# Editing a nanobody against the RelE/StbE replicon stabilization toxin

The starting design is a nanobody that rests its CDR1 and CDR3 loops on the helices and first strand of the RelE/StbE toxin.

Target: MRHSFEVSKSLEKEMEKLQKKNKRRFEALLSKMGEILDNPYHFKPLRHDMKGLRRVHIDKSFVLVFEIVEAENKVIFWDIAHHDDIYK

Starting nanobody: EVQLVESGGGLVQPGGSLTLSCAASGFTFRLFDMAWYRQAPGKKRELVAGISTDGSTKYMDSVKGRFTISRDNAKNSVYLQMNSLRAEDTAVYYCARTLMTSSGRVSYGHWGQGTLVTVSS

Predicted structure:
């Protein structure tokens, strides 16, 4: 059974910018979201992440952050960031 | 929360017309592809028509030329204009937020209650 999904308000703002200014990255983001929803557990959480946040590259430069809410059979897509910025 | 509310179904004679509407809330509507699906009794839910964020459309073969999907981003709404209705169009119709994957267009987790279309003489 497929998970439902939500997108944070922060990520929606970034998606609006991408749709206007970087359509290729916008489409890569949507494709990766679909891939995640088809197999959410393929992308494991970082070892010390207290919320179980998961990170995956959407292209060479940018990373999508998401969370699986098992009790609700739902994925929350939280943020996109340049990979150089994800450790700050 | 994501909500999709279908309306506009009813009883219609063969050859008749109906317009289905879908009101969306709980997400930024213009960022996502949308589609109409239908499910007849005893059958699997099937994709009827899809509309992408850029307005491009796609239809199942049996409805091409008879059905038109459209969207209005200002009203957060999707429509399905159904003309020349046939008995085989009888089904519950659902709108859905979709994503395109390598295996095609897929809906994820959020279905409304649907709207019943009955085509009967």
């Amino acid at each position: 059974m497929r998970h439902s999904f939500e997108v944070s308000k922060s990520l929606e703002k970034e998606m609006e910018k991408l749709q206007k200014k970087n359509k290729r990255r916008f489409e890569a983001l949507l494709s990766k979201m679909g891939e995640i929803l088809d197999n959410p557990y393929h992308f494991k959480p970082l070892r010390h992440d207290m919320k179980g946040l998961r990170r995956v590259h959407i292209d060479k430069s940018f990373v999508l952050v998401f969370e699986i809410v098992e009790a609700e059979n739902k994925v929350i897509f939280w943020d996109i960031a340049h990979h150089d910025d994800i450790y700050k | 929360e994501v909500q999709l509310v279908e309306s506009g179904g009813g009883l219609v004679q063969p050859g008749g017309s109906l317009t289905l509407s879908c009101a969306a809330s709980g997400f930024t509507f213009r960022l996502f592809d949308m589609a109409w699906y239908r499910q007849a009794p005893g059958k699997k839910r099937e994709l009827v028509a899809g509309i992408s964020t850029d307005g491009s459309t796609k239809y199942m073969d049996s409805v091409k030329g008879r059905f038109t999907i459209s969207r209005d981003n200002a009203k957060n709404s999707v429509y399905l204009q159904m003309n020349s209705l046939r008995a085989e169009d009888t089904a519950v119709y659902y709108c859905a937020r979709t994503l395109m994957t390598s295996s095609g267009r897929v809906s994820y987790g959020h279905w409304g209650q649907g709207t019943l279309v009955t085509v009967s003489s």

Numbering runs sequentially along each chain. In CDR1, Leu31 and Phe32 gather around target Met15. In CDR3, Arg97, Leu99 and Tyr108 lie against target Phe5. Nothing here is measured: structures and outcomes alike are computed.

Each candidate is made from the incumbent, the best design so far.

## Arg30Tyr + Ser102Pro

Problem: Could Arg30Tyr + Ser102Pro boost affinity?

Solution: Yes, predicted binding improves, and both edits carry forward. Position 30 trades a salt bridge with target Glu16 for packing against target Gln19, while Pro102 reaches target Asp38, where serine had no steady contact. Proline may stiffen the loop, but the pose also shifts, and neither edit can take sole credit.

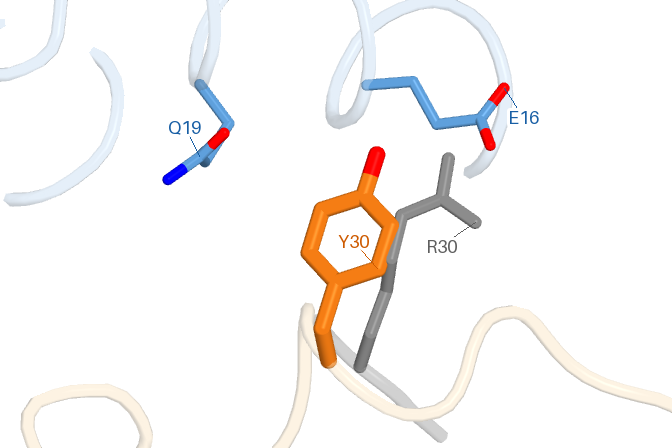
Arg30Tyr beside target Glu16 and Gln19, with the old side chain gray, the new orange and target residues blue. These views use one predicted model apiece and draw its polar contacts as dashes; a bond that most other predictions lack is treated as absent in the text.

## Leu31Tyr + Thr101Gly

Problem: Does Leu31Tyr + Thr101Gly compromise recognition?

Solution: Yes, predicted recognition suffers badly, and no reliable pose emerges. The incumbent's Leu31 nestles among target Met15, Glu16, Gln19 and Phe26, where tyrosine may fit poorly. Glycine also removes the hydroxyl that hydrogen-bonds to target Asp38.

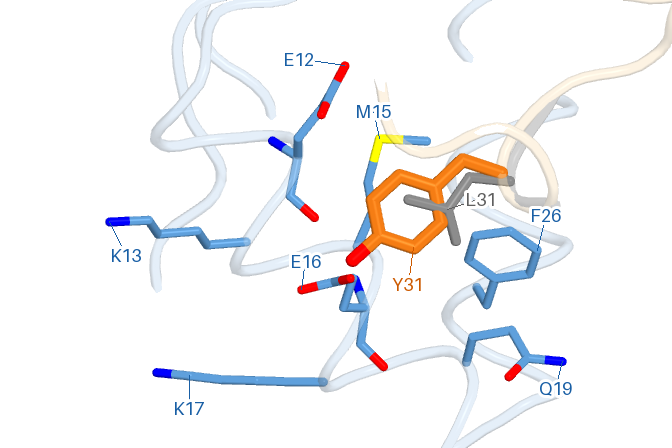
Leu31Tyr, laid onto the earlier pose, near target Met15, Glu16 and Phe26.

## Phe32Met + Ser103Lys

Problem: Plainly, does Phe32Met + Ser103Lys help or harm binding?

Solution: It greatly harms predicted binding, leaving the nanobody's placement uncertain. The candidate gives up both an aromatic ring against target Val7 and Met15 and a serine hydrogen-bonded to target Asp38. Either loss could matter.

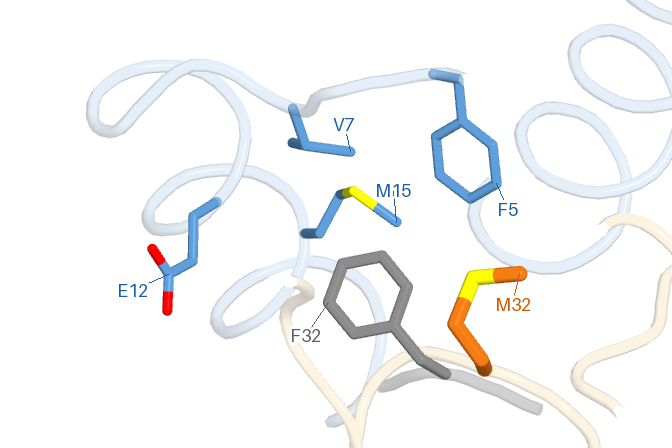
Phe32Met near target Phe5, Val7 and Met15.

## Leu31His + Ser107Ala

Problem: Relative to the incumbent, is Leu31His + Ser107Ala tighter or looser?

Solution: Far looser in the prediction, with no dependable pose. Ser107 only grazes target Phe5, so suspicion falls on putting polar histidine against the greasy target Met15 and Phe26.

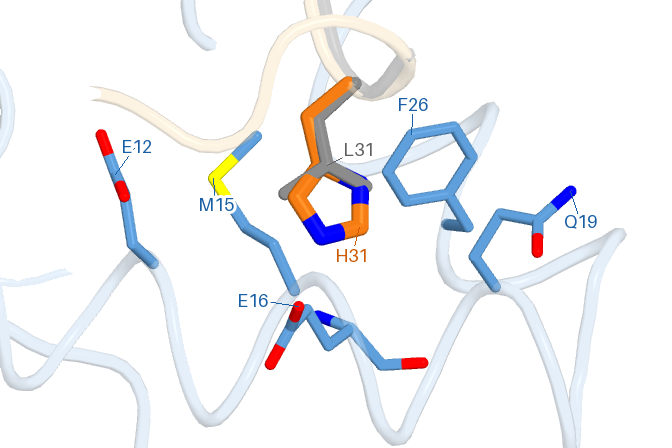
Leu31His, laid onto the earlier pose, near target Met15, Gln19 and Phe26.

## Tyr30Trp + Ser103Asp

Problem: Does Tyr30Trp + Ser103Asp make the nanobody bind better?

Solution: No, it is predicted to bind worse. Tryptophan covers target Glu16 as well as Gln19, but binder positions 101 and 103 lose their hydrogen bonds to target Asp38. Repulsion between the two aspartates plausibly outweighs the added packing.

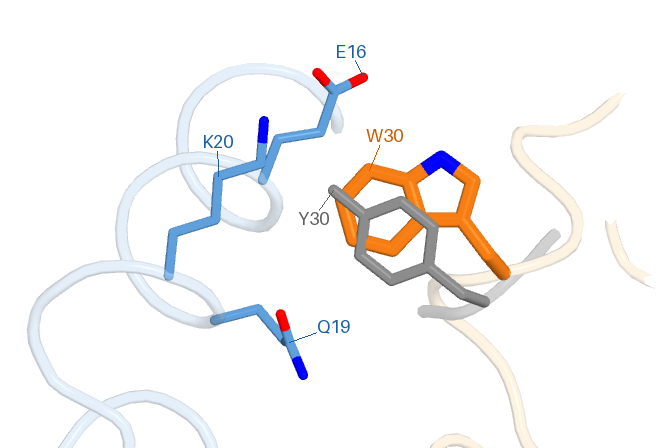
Tyr30Trp near target Glu16, Gln19 and Lys20.

## Thr101Leu + Gly109Asp

Problem: Could Thr101Leu + Gly109Asp strengthen binding?

Solution: No, computed binding falls sharply. Leu101 still meets target Gly34 but gives up target Leu37 and Asp38, hydrogen bond included. Asp109 adds packing against target Ser4 and Phe5, while binder Arg97 loses its salt bridge to target Glu12. The missing hydroxyl is one plausible cause.

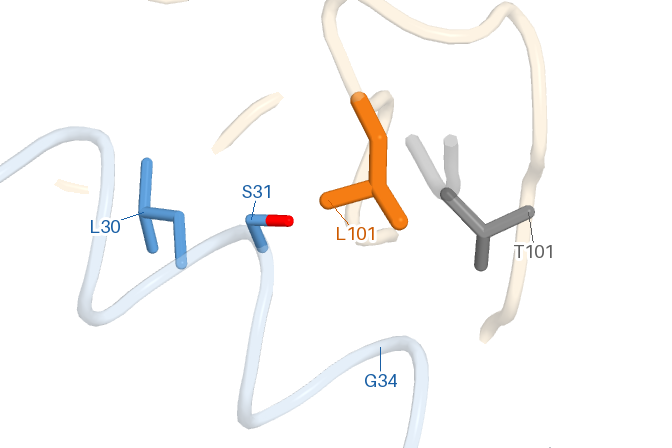
Thr101Leu, with the old binder laid onto the new pose, near target Leu30, Ser31 and Gly34.

## Leu31Thr + Val106Glu

Problem: Does Leu31Thr + Val106Glu impair recognition?

Solution: Yes, severely in the model, which cannot place the candidate reliably. Val106 merely brushes target Arg2, whereas Leu31 is well packed. Threonine is probably too short and polar to replace it against target Met15 and Phe26.

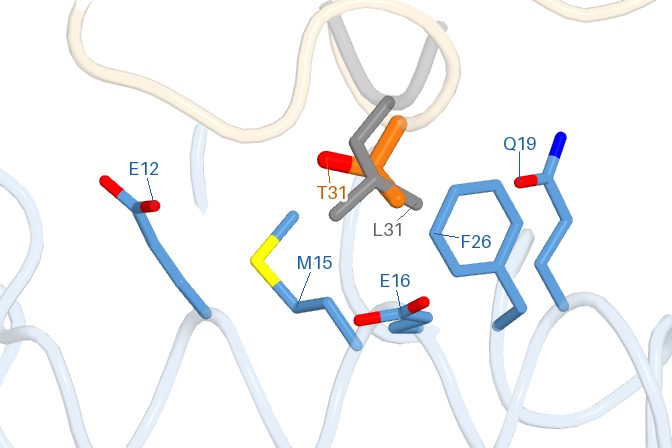
Leu31Thr near target Met15, Gln19 and Phe26.

## Tyr30Asn + Tyr108Leu

Problem: Is Tyr30Asn + Tyr108Leu a help or a harm?

Solution: A large harm to predicted binding, with no trustworthy pose. The incumbent's Tyr108 only skims target Ser4 and Phe5, so losing the Tyr30 ring against target Gln19 may matter more, though neither edit is isolated.

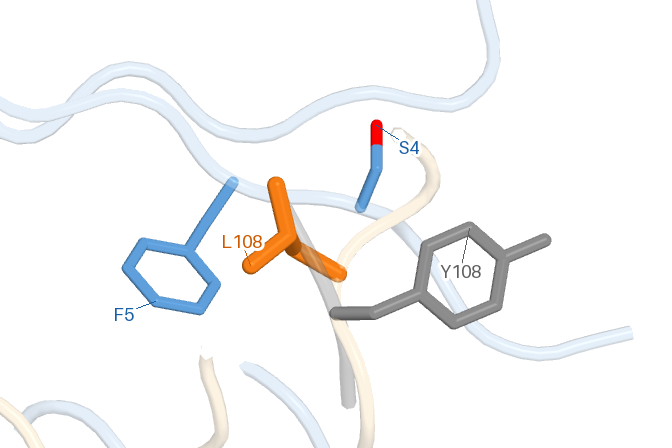
Tyr108Leu near target Ser4 and Phe5.

## Leu99Ile + Tyr108Val

Problem: Does Leu99Ile + Tyr108Val bind more tightly or loosely than the incumbent?

Solution: More tightly, by prediction, and it becomes the incumbent. Ile99 keeps leucine's hydrophobic partners, target Phe5, Met33 and Leu37, and position 108 remains peripheral. Binder Arg105 gains packing against target Arg2, while binder Arg97 loses its salt bridge. These contacts do not clearly explain the gain.

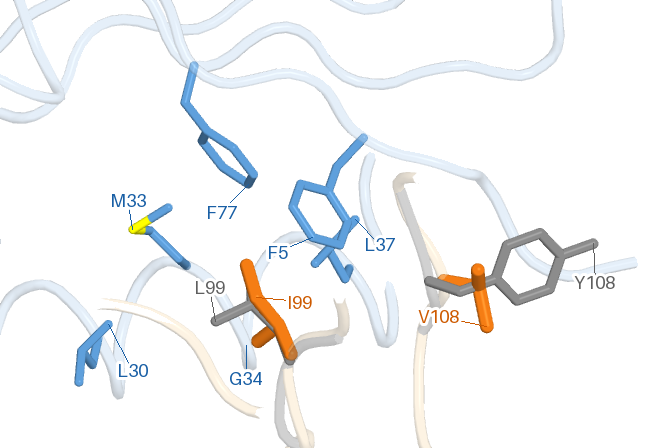
Leu99Ile + Tyr108Val near target Phe5, Met33 and Leu37.

## Arg97Tyr

Problem: Does Arg97Tyr improve binding?

Solution: No, predicted binding is far worse. Arginine lightly touches target Phe5 and Val7. Tyrosine settles against that phenylalanine, and hydrogen bonds appear from binder Tyr30 to target Glu16 and between the backbones of binder Val108 and target Phe5. Such gains leave the loss unexplained; perhaps arginine supports the loop's shape.

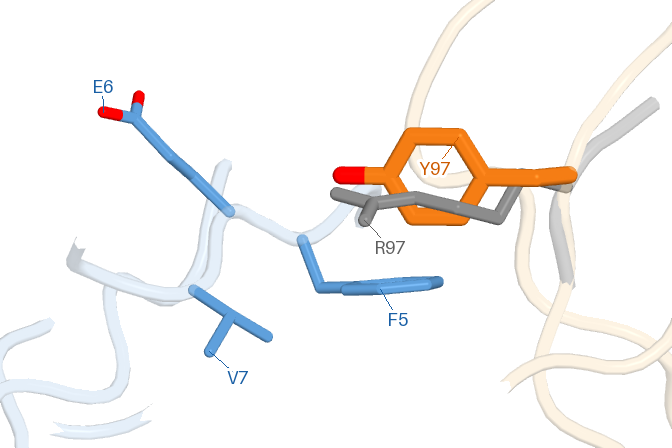
Arg97Tyr near target Phe5, Glu6 and Val7.

## Arg97Phe + Ile99Gln

Problem: Could Arg97Phe + Ile99Gln raise affinity?

Solution: No, expected affinity drops steeply. Phe97 leans on target Phe5, as tyrosine does. Gln99 hydrogen-bonds to the backbone of target Leu30 but loses target Met33. A polar amide in this oily patch may be costly, as may removing arginine again.

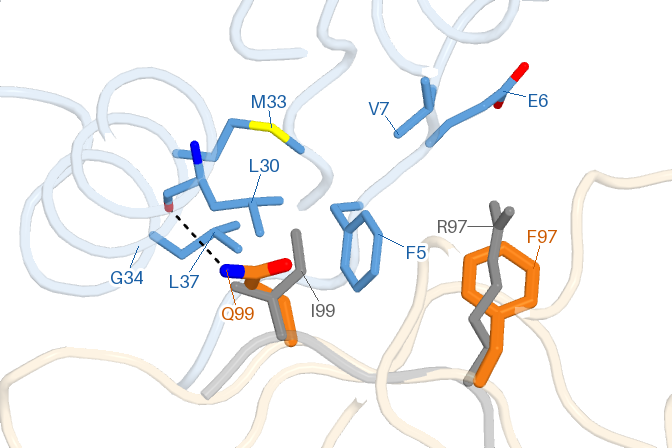
Arg97Phe + Ile99Gln near target Phe5, Leu30, Met33 and Leu37.

## Val106Glu

Problem: Does Val106Glu compromise recognition?

Solution: No, predicted recognition is about unchanged, and the incumbent stays. A backbone hydrogen bond to target Arg2 gives way to a glancing contact, with no salt bridge despite the opposite charges. This tolerance suggests that Leu31Thr drives the earlier paired loss, although the background differs.

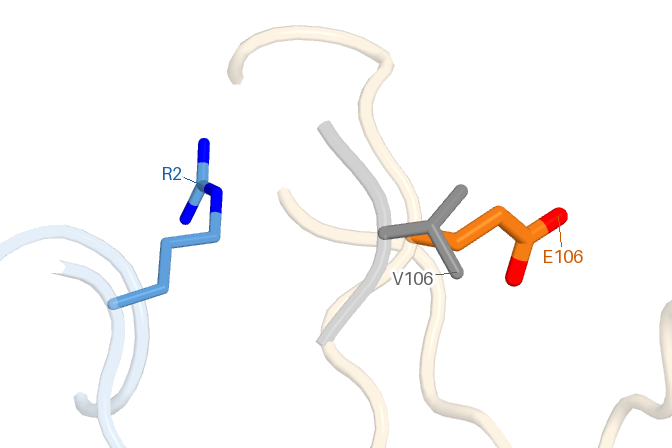
Val106Glu near target Arg2.

## Ile99Thr + Val106Thr

Problem: Put simply, does Ile99Thr + Val106Thr help or harm?

Solution: It harms modelled binding. Thr99 retains target Phe5 but loses target Met33 and Leu37, and Thr106 lets go of target Arg2. Since position 106 tolerates glutamate, reduced hydrophobic packing at 99 is the likelier cause.

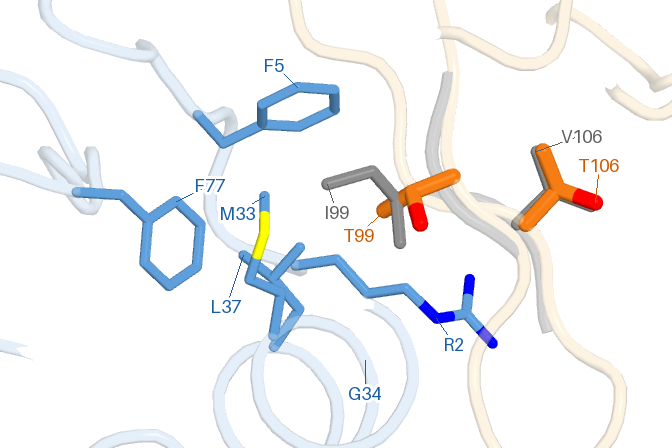
Ile99Thr + Val106Thr near target Arg2, Phe5, Met33 and Leu37.

## Phe27Tyr

Problem: Next to the incumbent, is Phe27Tyr tighter or looser?

Solution: Neither; predicted affinity roughly matches, and the edit is not kept. Either ring makes only faint contact with target Glu12, so the added hydroxyl seems to have little to do.

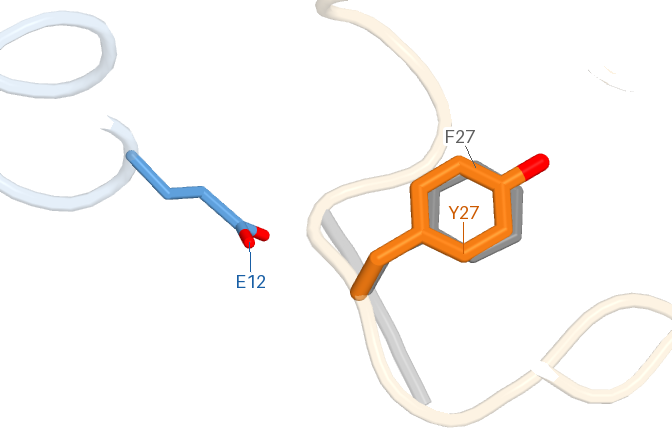
Phe27Tyr near target Glu12.

## Leu31Lys + Arg105Tyr

Problem: Does Leu31Lys + Arg105Tyr make a better binder?

Solution: No, predicted binding is much worse, and the pose is unresolved. Tyrosine removes a like charge near target Arg2, but lysine brings a charge to the position facing target Met15 and Phe26. Losing Leu31 is again the probable cost.

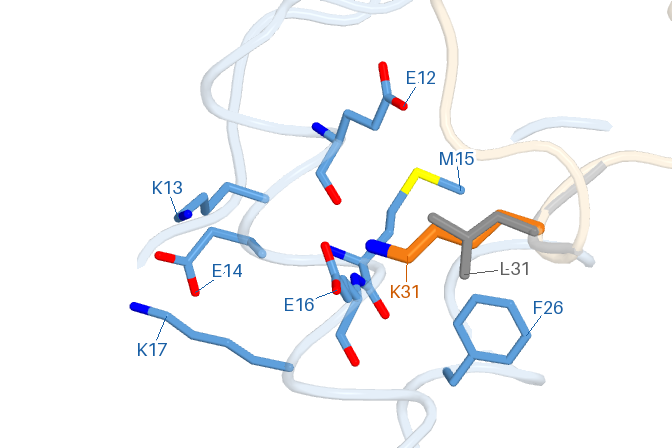
Leu31Lys, laid onto the earlier pose, near target Met15, Glu16 and Phe26.

## Thr101Ser

Problem: Could Thr101Ser boost binding?

Solution: Yes, predicted binding rises, and the edit is kept. Serine preserves the contact with target Gly34 and the hydrogen bond to target Asp38. Binder Pro102 moves from target Gly34 and Glu35 to target Ser31, and binder Thr28 gains a hydrogen bond to target Glu16. Shedding a methyl group may let the loop settle more comfortably against the helix.

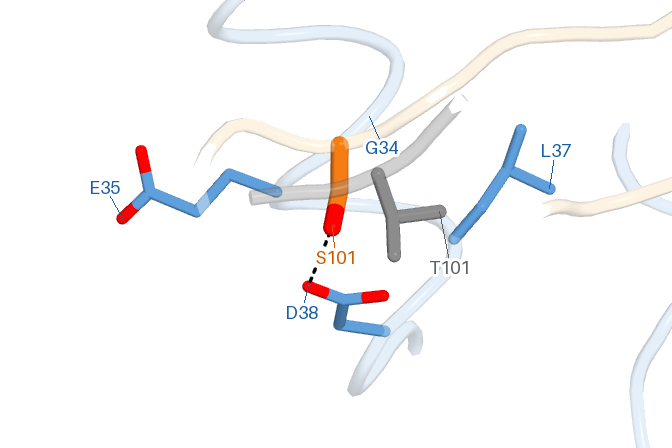
Thr101Ser near target Gly34 and Asp38.

## Ile99Leu + Val108Phe

Problem: Does Ile99Leu + Val108Phe weaken recognition?

Solution: Yes, computed recognition is far poorer. Leu99 keeps isoleucine's partners, and Phe108 presses against target Phe5 and Glu6. However, binder Thr28 loses its hydrogen bond to target Glu16, and binder Pro102 leaves target Ser31. The pair may disturb how both loops sit.

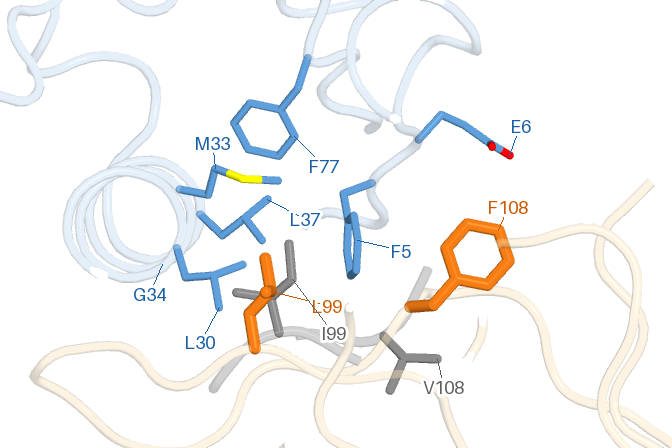
Ile99Leu + Val108Phe near target Phe5, Glu6, Met33 and Leu37.

## Ser103Arg

Problem: Does Ser103Arg help or harm binding?

Solution: Neither, really: predicted binding stays about level, and serine remains. Arginine forfeits the hydrogen bond to target Asp38 and forms no salt bridge, while binder Pro102 regains target Gly34. That hydrogen bond therefore looks dispensable.

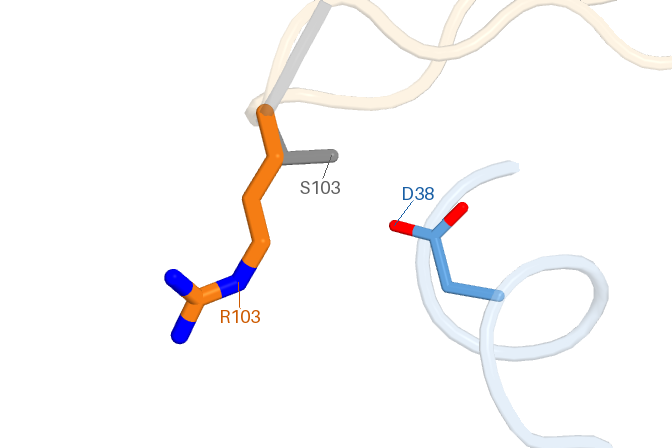
Ser103Arg near target Asp38.

## What this target wants from a binder

The best design carries Arg30Tyr + Leu99Ile + Thr101Ser + Ser102Pro + Tyr108Val. It is predicted to bind far better than the start, with a confidently modelled interface.

Final nanobody: EVQLVESGGGLVQPGGSLTLSCAASGFTFYLFDMAWYRQAPGKKRELVAGISTDGSTKYMDSVKGRFTISRDNAKNSVYLQMNSLRAEDTAVYYCARTIMSPSGRVSVGHWGQGTLVTVSS

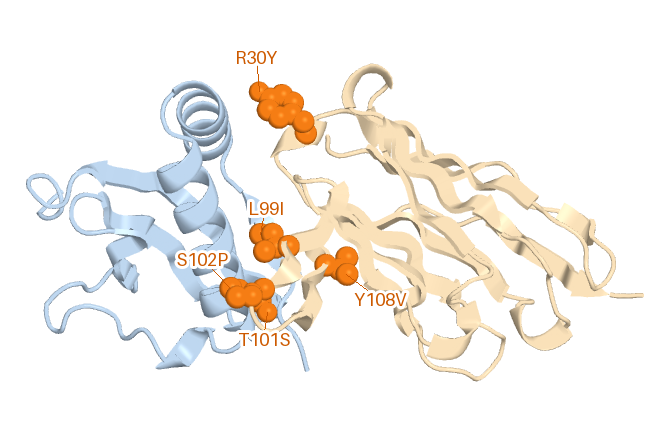
The final complex, with the target pale blue, the binder pale orange and side chains that differ from the start as orange spheres.

The predictions favor two hydrophobic anchors. In CDR1, Leu31 and Phe32 cover target Val7, Met15 and Phe26, flanked by Tyr30 against target Gln19. In CDR3, Ile99 covers target Phe5, Met33 and Leu37. Small hydroxyl side chains suit the acidic edges: Thr28 bonds to target Glu12 and Glu16, and Ser101 to target Asp38. Pro102 and Val108 belong to favorable pairs, but only Thr101Ser shows a gain on its own.

The predictions argue against polar or bulky replacements for Leu31, polar residues at 99, losing the hydroxyl at 101 and an acid at 103, though these lessons all come from paired edits. They also favor keeping Arg97 over an aromatic ring, even one that adds contacts. Binder positions 27, 103 and 106 each tolerate a substitution without any clear predicted gain.